# Reshaping a minibinder against a Saccharomonospora polyketide cyclase

The surface this binder covers is a helical stretch rich in nonpolar side chains, bordered by arginines and by neighboring strands and loops. It belongs to a Saccharomonospora protein of the polyketide cyclase / dehydrase and lipid transport family.

Target sequence: MATIQGEIFIDRPPTQVFDVLADPRNEPRYNPRIVGVDKLTEGPVGVGSRFASRARTAGRTGTMTVQLTGYDRPRRLTSTIRSASMDIDGELTFEAASGGTLARWRWHLRPRGLLAMAGPLLTGAGRRTERRVWRDLKRYLEAGVGR

The 72-residue starting binder: DDDDFSEEDLEFIEEFIKALKELLEFMFDEDDVKDDGDEIIYKFKAGNFIFKVEVTLDDDGEVEFEITVKKA

A model of the two together, with the target as the first chain:
Amino acid sequence: MATIQGEIFIDRPPTQVFDVLADPRNEPRYNPRIVGVDKLTEGPVGVGSRFASRARTAGRTGTMTVQLTGYDRPRRLTSTIRSASMDIDGELTFEAASGGTLARWRWHLRPRGLLAMAGPLLTGAGRRTERRVWRDLKRYLEAGVGR
Amino acid sequence: DDDDFSEEDLEFIEEFIKALKELLEFMFDEDDVKDDGDEIIYKFKAGNFIFKVEVTLDDDGEVEFEITVKKA
Repeated sequence: MATIQGEIFIDRPPTQVFDVLADPRNEPRYNPRIVGVDKLTEGPVGVGSRFASRARTAGRTGTMTVQLTGYDRPRRLTSTIRSASMDIDGELTFEAASGGTLARWRWHLRPRGLLAMAGPLLTGAGRRTERRVWRDLKRYLEAGVGR
Repeated sequence: DDDDFSEEDLEFIEEFIKALKELLEFMFDEDDVKDDGDEIIYKFKAGNFIFKVEVTLDDDGEVEFEITVKKA
């Protein structure tokens, strides 16, 4: 199991940051690797909501299933992500700080089969990708969402 | 580079590289490599071996993975 974690300050209120991240259908707006997301469950977004997320990587399209397992607006969001190569348990927290939000992420990666031996690569590549995605999300939120 | 690998070693290495390539294709696209501008390199131990993975763009701008192995 590999763990990726980090934090970033976003100059927007926690409710606004939470609401964008809690609905995976928003992800294509700030993450060009996600080409589409469909909600698989009926009703409002909350615990038990499931989404099919499609990602374009290395000229390929892969599918992931995202399920919300915790929904404590605006402080904490937890989820699972299931894909062909691995499962991921995720936690996001949102703390009010300095007039904005200190957002923190923690992902536990559980690769299948022999990939369990590639932990350092998973953490290295994963940390690199997460840092970029969160930087882009910060830019997206601060540029206009909630004006 | 030629190391003296047993048949058992070669079977492990082949299976691991196959799985690793599938993961790498999922984790990277052309924009990931372009954004860094330079080579992306990972080195790690798996079993009794050291793997080095280099992620680059080929002449057509597509992601290319070079994987080398030696005994730890």

All structures and binding effects here are inferred by computation, not observed in experiments. Each mutant is made from the template, the best design so far, and compared with it. Substituted residues always belong to the binder.

## Leucine in place of Phe16, threonine in place of Phe26, tryptophans in place of Phe44 and Ala46

In the binder's first helix, Phe16 touches target Leu114 and Met117, while Phe26 meets target Met64 and Arg33. In its first strand, Phe44 covers target Ala118, Pro120 and Leu121, and Ala46 touches target Met117. These changes have no net predicted effect on binding.

Trp44 adds a hydrogen bond to the target's Met117 backbone, but Leu16 loses Met117 and Thr26 trades its partners for target Thr57. Gains may offset losses, and the template stays.

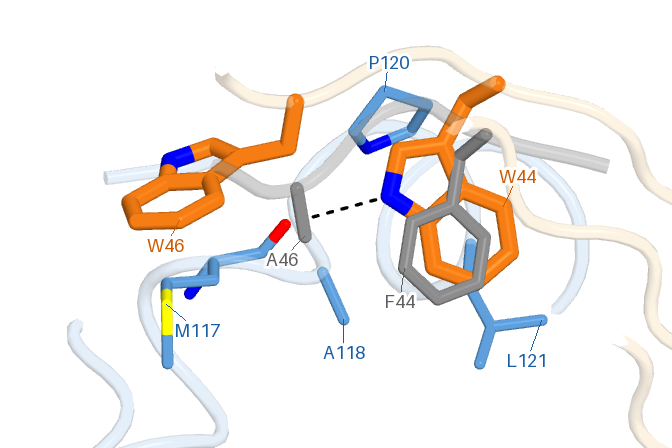
Tryptophans in place of Phe44 and Ala46 near target Met117 and Leu121, with old side chains gray, new ones orange and target residues blue. The close-ups each come from a single predicted structure, whose polar contacts are dashed; the description keeps to bonds found in a majority of the models.

## Leucine in place of Phe28

Binder loop residue Phe28 rests on target Ala125. Introduced here, leucine is predicted to be a neutral change and is not kept. It still reaches Ala125, suggesting that this contact needs no ring, although binder Phe26 loses a backbone hydrogen bond with target Arg33.

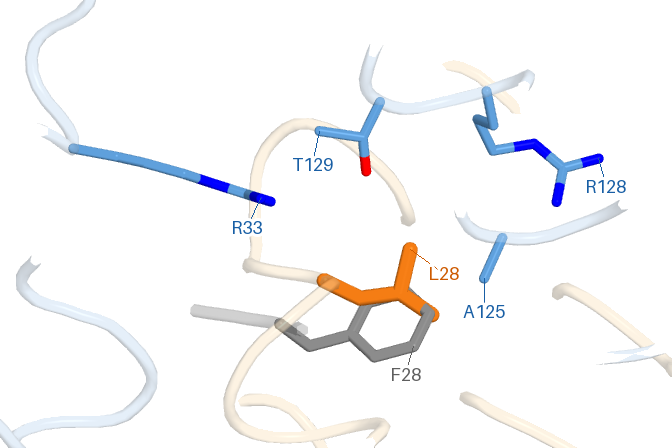
Leucine in place of Phe28, near target Arg33 and Ala125.

## Arginine in place of Gly47

Gly47, in a binder loop, only grazes target Met117. Arginine seems favorable to modelled binding and enters the template. It too only grazes Met117, so the contacts do not explain the gain.

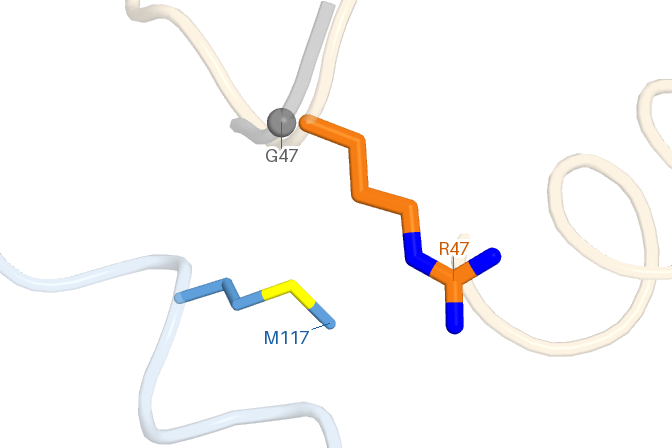
Arginine in place of Gly47, beside target Met117.

## Serine in place of Glu15, tryptophan in place of Phe16, aspartate in place of Glu25, leucine in place of Phe28

On the first helix, Glu15 brushes target Leu114, Phe16 covers target Leu114 and Met117, and Glu25 touches target Ala58 and forms a salt bridge with target Arg60. Phe28 meets target Ala125. This mutant's predicted grip loosens greatly, and it is dropped.

No reliable bound arrangement emerges. Crowding by tryptophan is plausible, but its effect cannot be separated from the others.

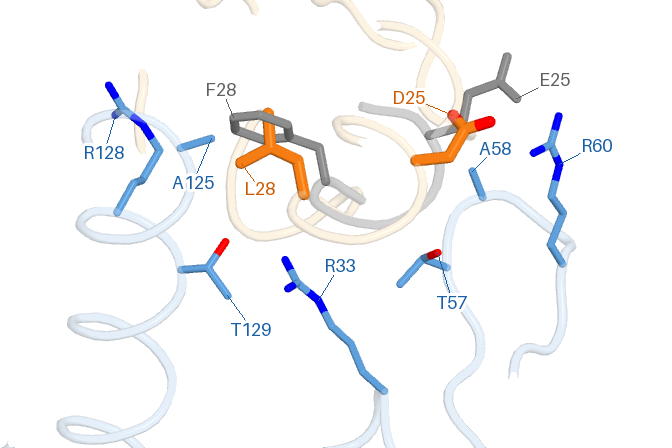
Leucine in place of Phe28 and aspartate in place of Glu25, with target Arg60 and Ala125.

## Glutamate in place of Asp9, lysine in place of Glu11, proline in place of Lys45, leucine in place of Arg47

Helix residues Asp9 and Glu11 have no lasting target contact, while Lys45 and Arg47 skim target Met117. What follows the substitutions is severe impairment of predicted binding, so the template stands.

The binder cannot be placed with confidence. Proline lacks the backbone amide hydrogen used in strand pairing, so it may disturb the first strand.

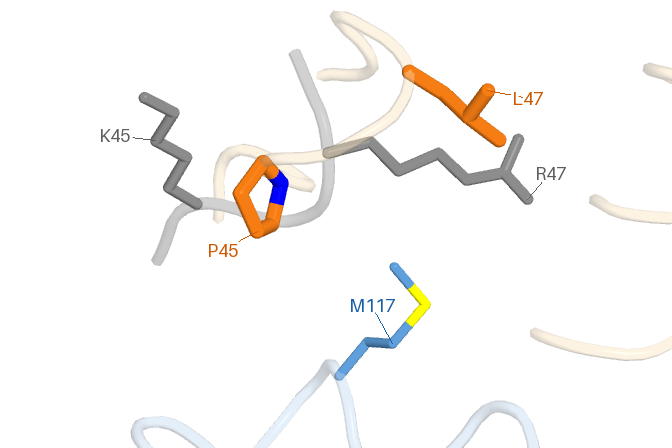
Proline in place of Lys45 and leucine in place of Arg47, near target Met117.

## Leucine in place of Phe16, alanine in place of Glu25

Phe16 lies against target Leu114 and Met117, and Glu25 against target Ala58 and Arg60. Together, the substitutions are a large predicted improvement, and both are carried forward.

Leu16 keeps only Leu114, and Ala25 gives up the salt bridge, merely brushing target Thr57. Among other shifts, binder Leu20 gains target Leu121 as binder Leu24 loses it, and binder Phe44 gains target Met117. The interface may settle better overall, but neither substitution can take sole credit.

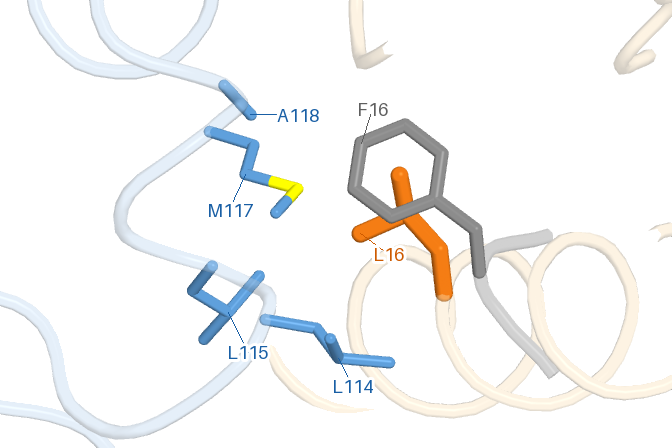
Leucine in place of Phe16, near target Leu114 and Met117.

## Leucines in place of Phe12 and Ala25

In the first helix, Phe12 covers target Leu114 and Met117, while Ala25 grazes target Thr57. The pair seems strongly unfavorable to computed binding and is discarded.

Leu25 gains a backbone hydrogen bond with Thr57 and touches target Arg60, but Leu12 loses Met117. The missing ring may matter more than the additions, or bulk at position 25 may shift the helix.

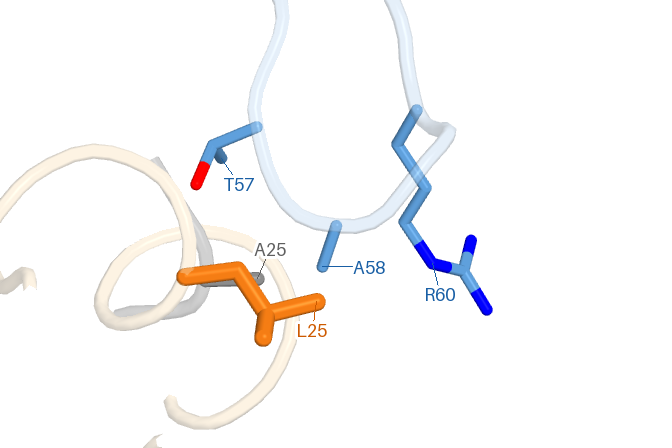
Leucine in place of Ala25, near target Thr57 and Arg60.

## Valine in place of Phe12, tryptophans in place of Phe28 and Ile40, alanine in place of Val53

Phe12 contacts target Leu114 and Met117, and Phe28 contacts target Ala125 and Arg128. From the binder's strands, Ile40 skims Arg128 and Val53 meets target Leu121. The modelled grip loosens sharply, leaving the template unchanged.

There is no dependable complex to inspect. Shrinking some nonpolar side chains while enlarging others could create both cavities and clashes.

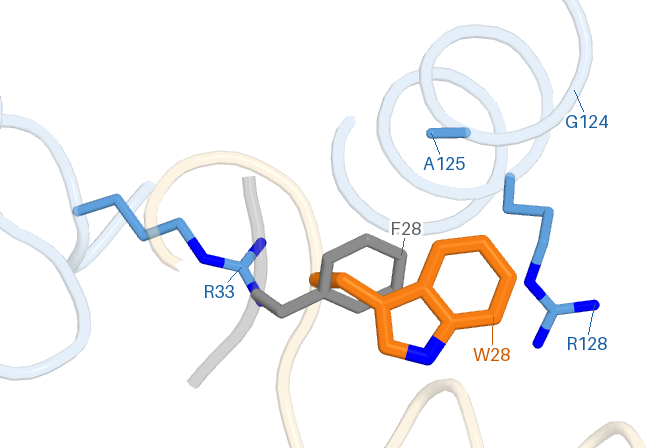
Tryptophan in place of Phe28, near target Ala125 and Arg128.

## Isoleucine in place of Leu20, lysine in place of Glu22

Helix residue Leu20 touches target Leu115 and Leu121, whereas Glu22 has no consistent target partner. The changes bring no net effect on expected binding and are not adopted.

Ile20 retains Leu121 alone, and Lys22 stays clear of the target, which probably explains why reversing its charge is tolerated.

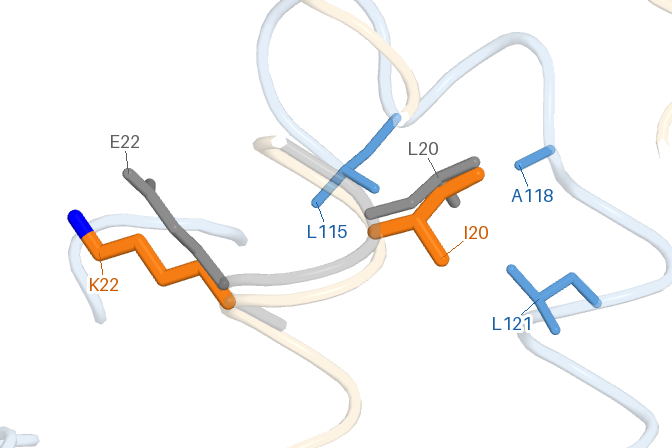
Isoleucine in place of Leu20 and lysine in place of Glu22, with target Leu115 and Leu121.

## Isoleucine in place of Leu20, valine in place of Leu23, glutamate in place of Ile41, proline in place of Val69

Leu20 meets target Leu115 and Leu121, and its helix neighbor Leu23 meets target Met86 and Leu115. Strand residues Ile41 and Val69 make no persistent target contact. This combination is an improvement for predicted binding and becomes the template.

Ile20 now touches target Ala118 and Leu121, Val23 keeps Leu115, and binder Ala25 reaches target Arg60. The helix may fit better, although Ile20 also appears in the preceding neutral mutant and the strand substitutions could act indirectly.

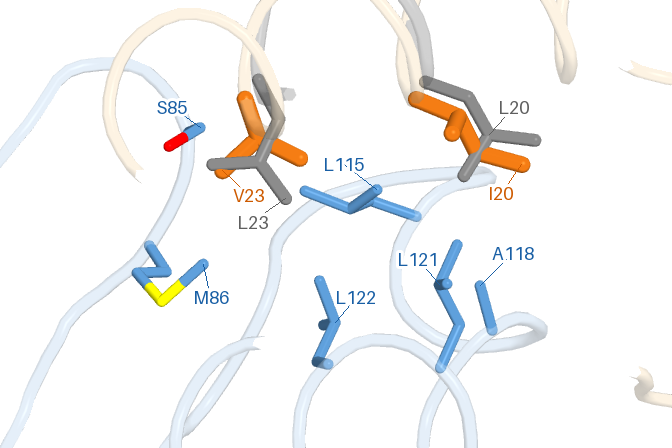
Valine in place of Leu23 and isoleucine in place of Leu20, with target Leu115, Ala118 and Leu121.

## Leucine in place of Phe44

Phe44 spans target Met117, Ala118, Pro120 and Leu121. Leucine appears unfavorable to modelled binding and is rejected.

It reaches only Ala118, which binder Ile20 no longer touches. Both side chains are nonpolar, so the ring's breadth is probably what suits this patch.

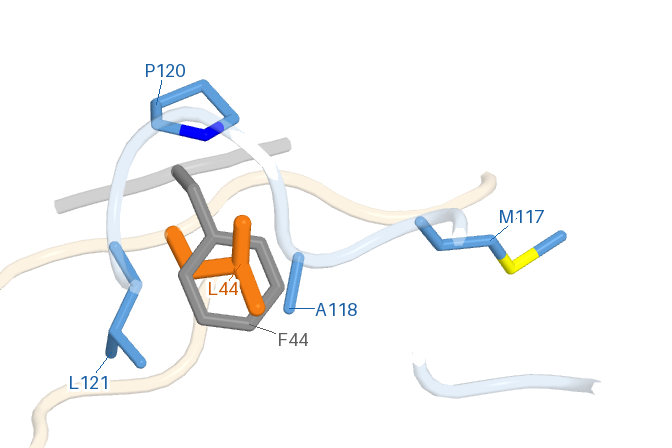
Leucine in place of Phe44, with target Met117, Ala118, Pro120 and Leu121.

## Lysine in place of Glu22, glutamate in place of Asp35

Glu22 lightly touches target Arg60, and Asp35, in the second helix, forms a salt bridge with target Arg132. The predicted grip neither tightens nor loosens, so the template remains.

Lys22 finds no regular partner, while Glu35 preserves the bridge. Either acid apparently reaches this flexible arginine.

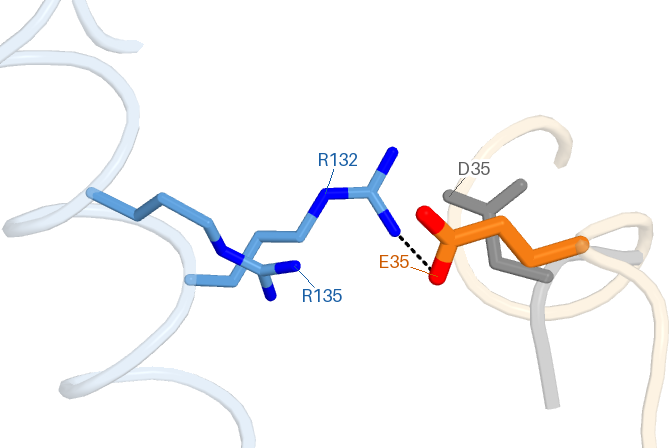
Glutamate in place of Asp35, near target Arg132 and Arg135.

## Tryptophan in place of Phe12, glutamate in place of Asp32, threonine in place of Tyr42, glutamine in place of Arg47

Phe12 covers target Leu114 and Met117, and Arg47 grazes the latter. Second-helix Asp32 pairs with target Arg33 and Arg132, while first-strand Tyr42 lies across target Leu121, Gly124 and Ala125. The computed result is impaired binding, and nothing is kept.

Trp12 loses Leu114, Glu32 trades Arg132 for a bridge to target Arg128, and Thr42 scarcely reaches Leu121. These changes may outweigh Gln47's closer contact with Met117.

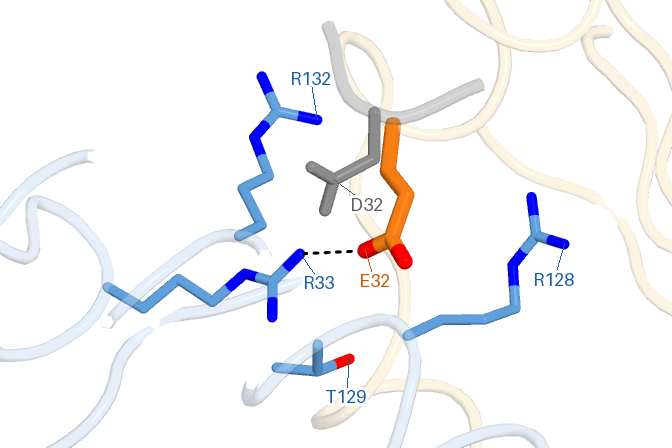
Glutamate in place of Asp32, among target Arg33, Arg128 and Arg132.

## Lysine in place of Glu22

Glu22 has only a glancing contact with target Arg60. Introduced alone, lysine is neutral for predicted binding and is left out. Its contact is equally faint, suggesting that charge matters little here.

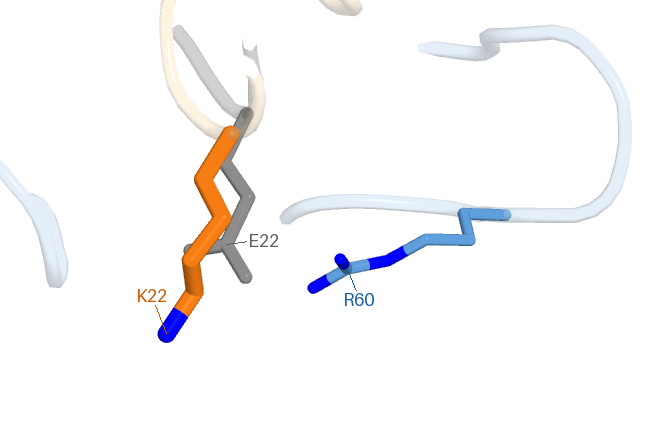
Lysine in place of Glu22, near target Arg60.

## Leucines in place of Phe12, Asp35 and Phe44, aspartate in place of Arg47

Phe12 and Phe44 cover the target's nonpolar patch around Met117, which Arg47 brushes, and Asp35 pairs with target Arg132. This set seems highly unfavorable to computed binding and is abandoned.

The binder's position is left uncertain. Leu44, already costly alone, probably contributes, and removing another ring and an acid may compound the damage.

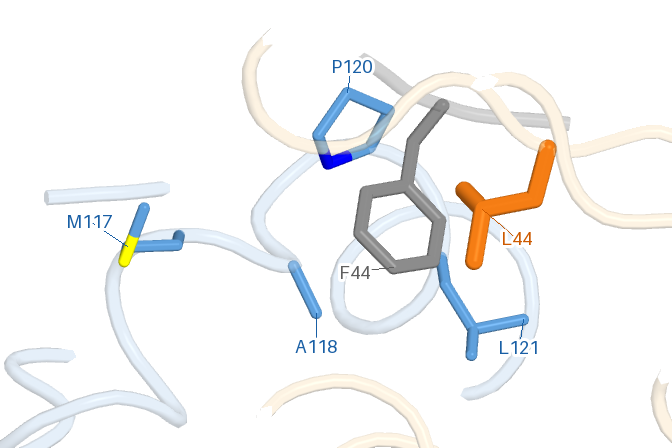
Leucine in place of Phe44, near target Met117 and Leu121.

## Serine in place of Met27

Met27, ending the first helix, lies on target Ala125 and Gly126 and makes a backbone hydrogen bond with target Thr129. The expected grip loosens, so methionine stays.

Serine keeps the hydrogen bond but loses the packing, and binder Asp35 loses its bridge to target Arg132. Small target residues likely leave room that a long nonpolar side chain fills better.

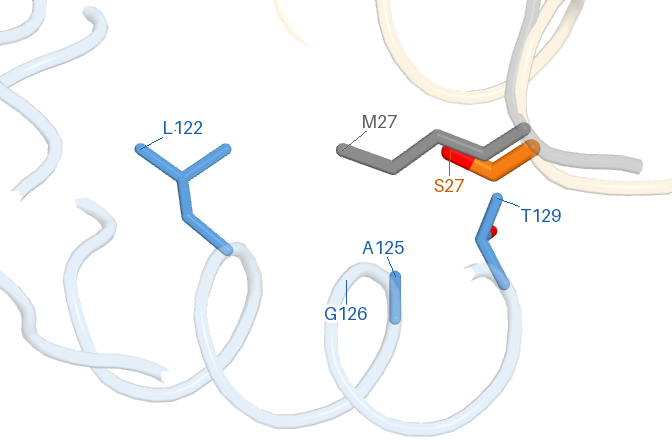
Serine in place of Met27, near target Ala125, Gly126 and Thr129.

## Lysine in place of Leu16, leucine in place of Lys21, tyrosines in place of Phe26 and Arg47

Leu16 touches target Leu114, while Lys21 and Arg47 skim target Arg60 and Met117, respectively. Phe26 nestles against target Ala55, Thr57 and Arg60 through Gly62. A large predicted impairment follows, and the template is retained.

No trustworthy placement results. A charge beside Leu114 or an added hydroxyl at position 26 could be responsible, but neither is tested alone.

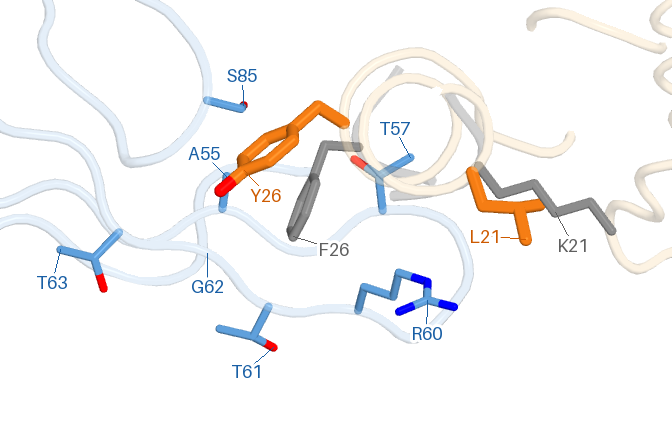
Tyrosine in place of Phe26 and leucine in place of Lys21, with target Ala55, Thr57 and Arg60.

## What this target wants from a binder

The best design overall: DDDDFSEEDLEFIEELIKAIKEVLAFMFDEDDVKDDGDEIEYKFKARNFIFKVEVTLDDDGEVEFEITPKKA

It carries Leu16, Ile20, Val23, Ala25, Glu41, Arg47 and Pro69. Its interface is confidently modelled, and its predicted binding is far better than the starting binder's.

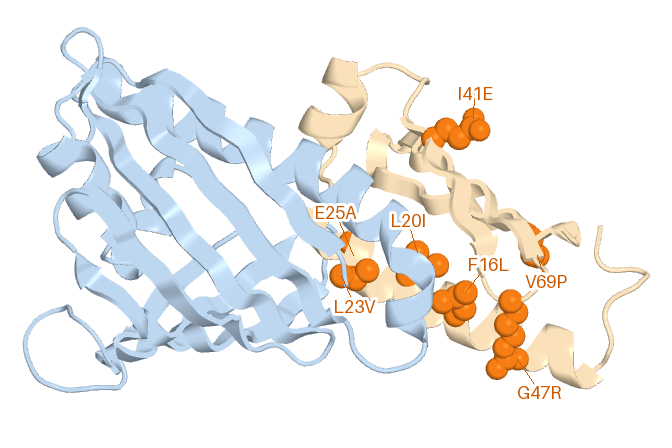
The final complex, with the target pale blue, the binder pale orange and side chains that differ from the start as orange spheres.

The predictions favor broad nonpolar coverage of the target from Leu114 to Gly126. Single substitutions support a ring at binder position 44 and a long nonpolar side chain at 27. Binder Phe12, Phe26 and Tyr42 also carry the modelled interface, though they are only tested in combinations. Aliphatic side chains suit binder positions 16, 20 and 23, alongside alanine at 25. At the edge, binder acids at 29, 32, 35 and 36 complement target Arg33, Arg128 and Arg132. Arginine is favored over glycine at binder position 47, for unclear reasons.

The predictions tolerate either charge at binder position 22, leucine at 28 and either acid at 35. They argue against shrinking binder Phe44 or Met27 and, less certainly, against replacing Phe12 or Tyr42, putting a charge at 16 or placing proline in the first strand.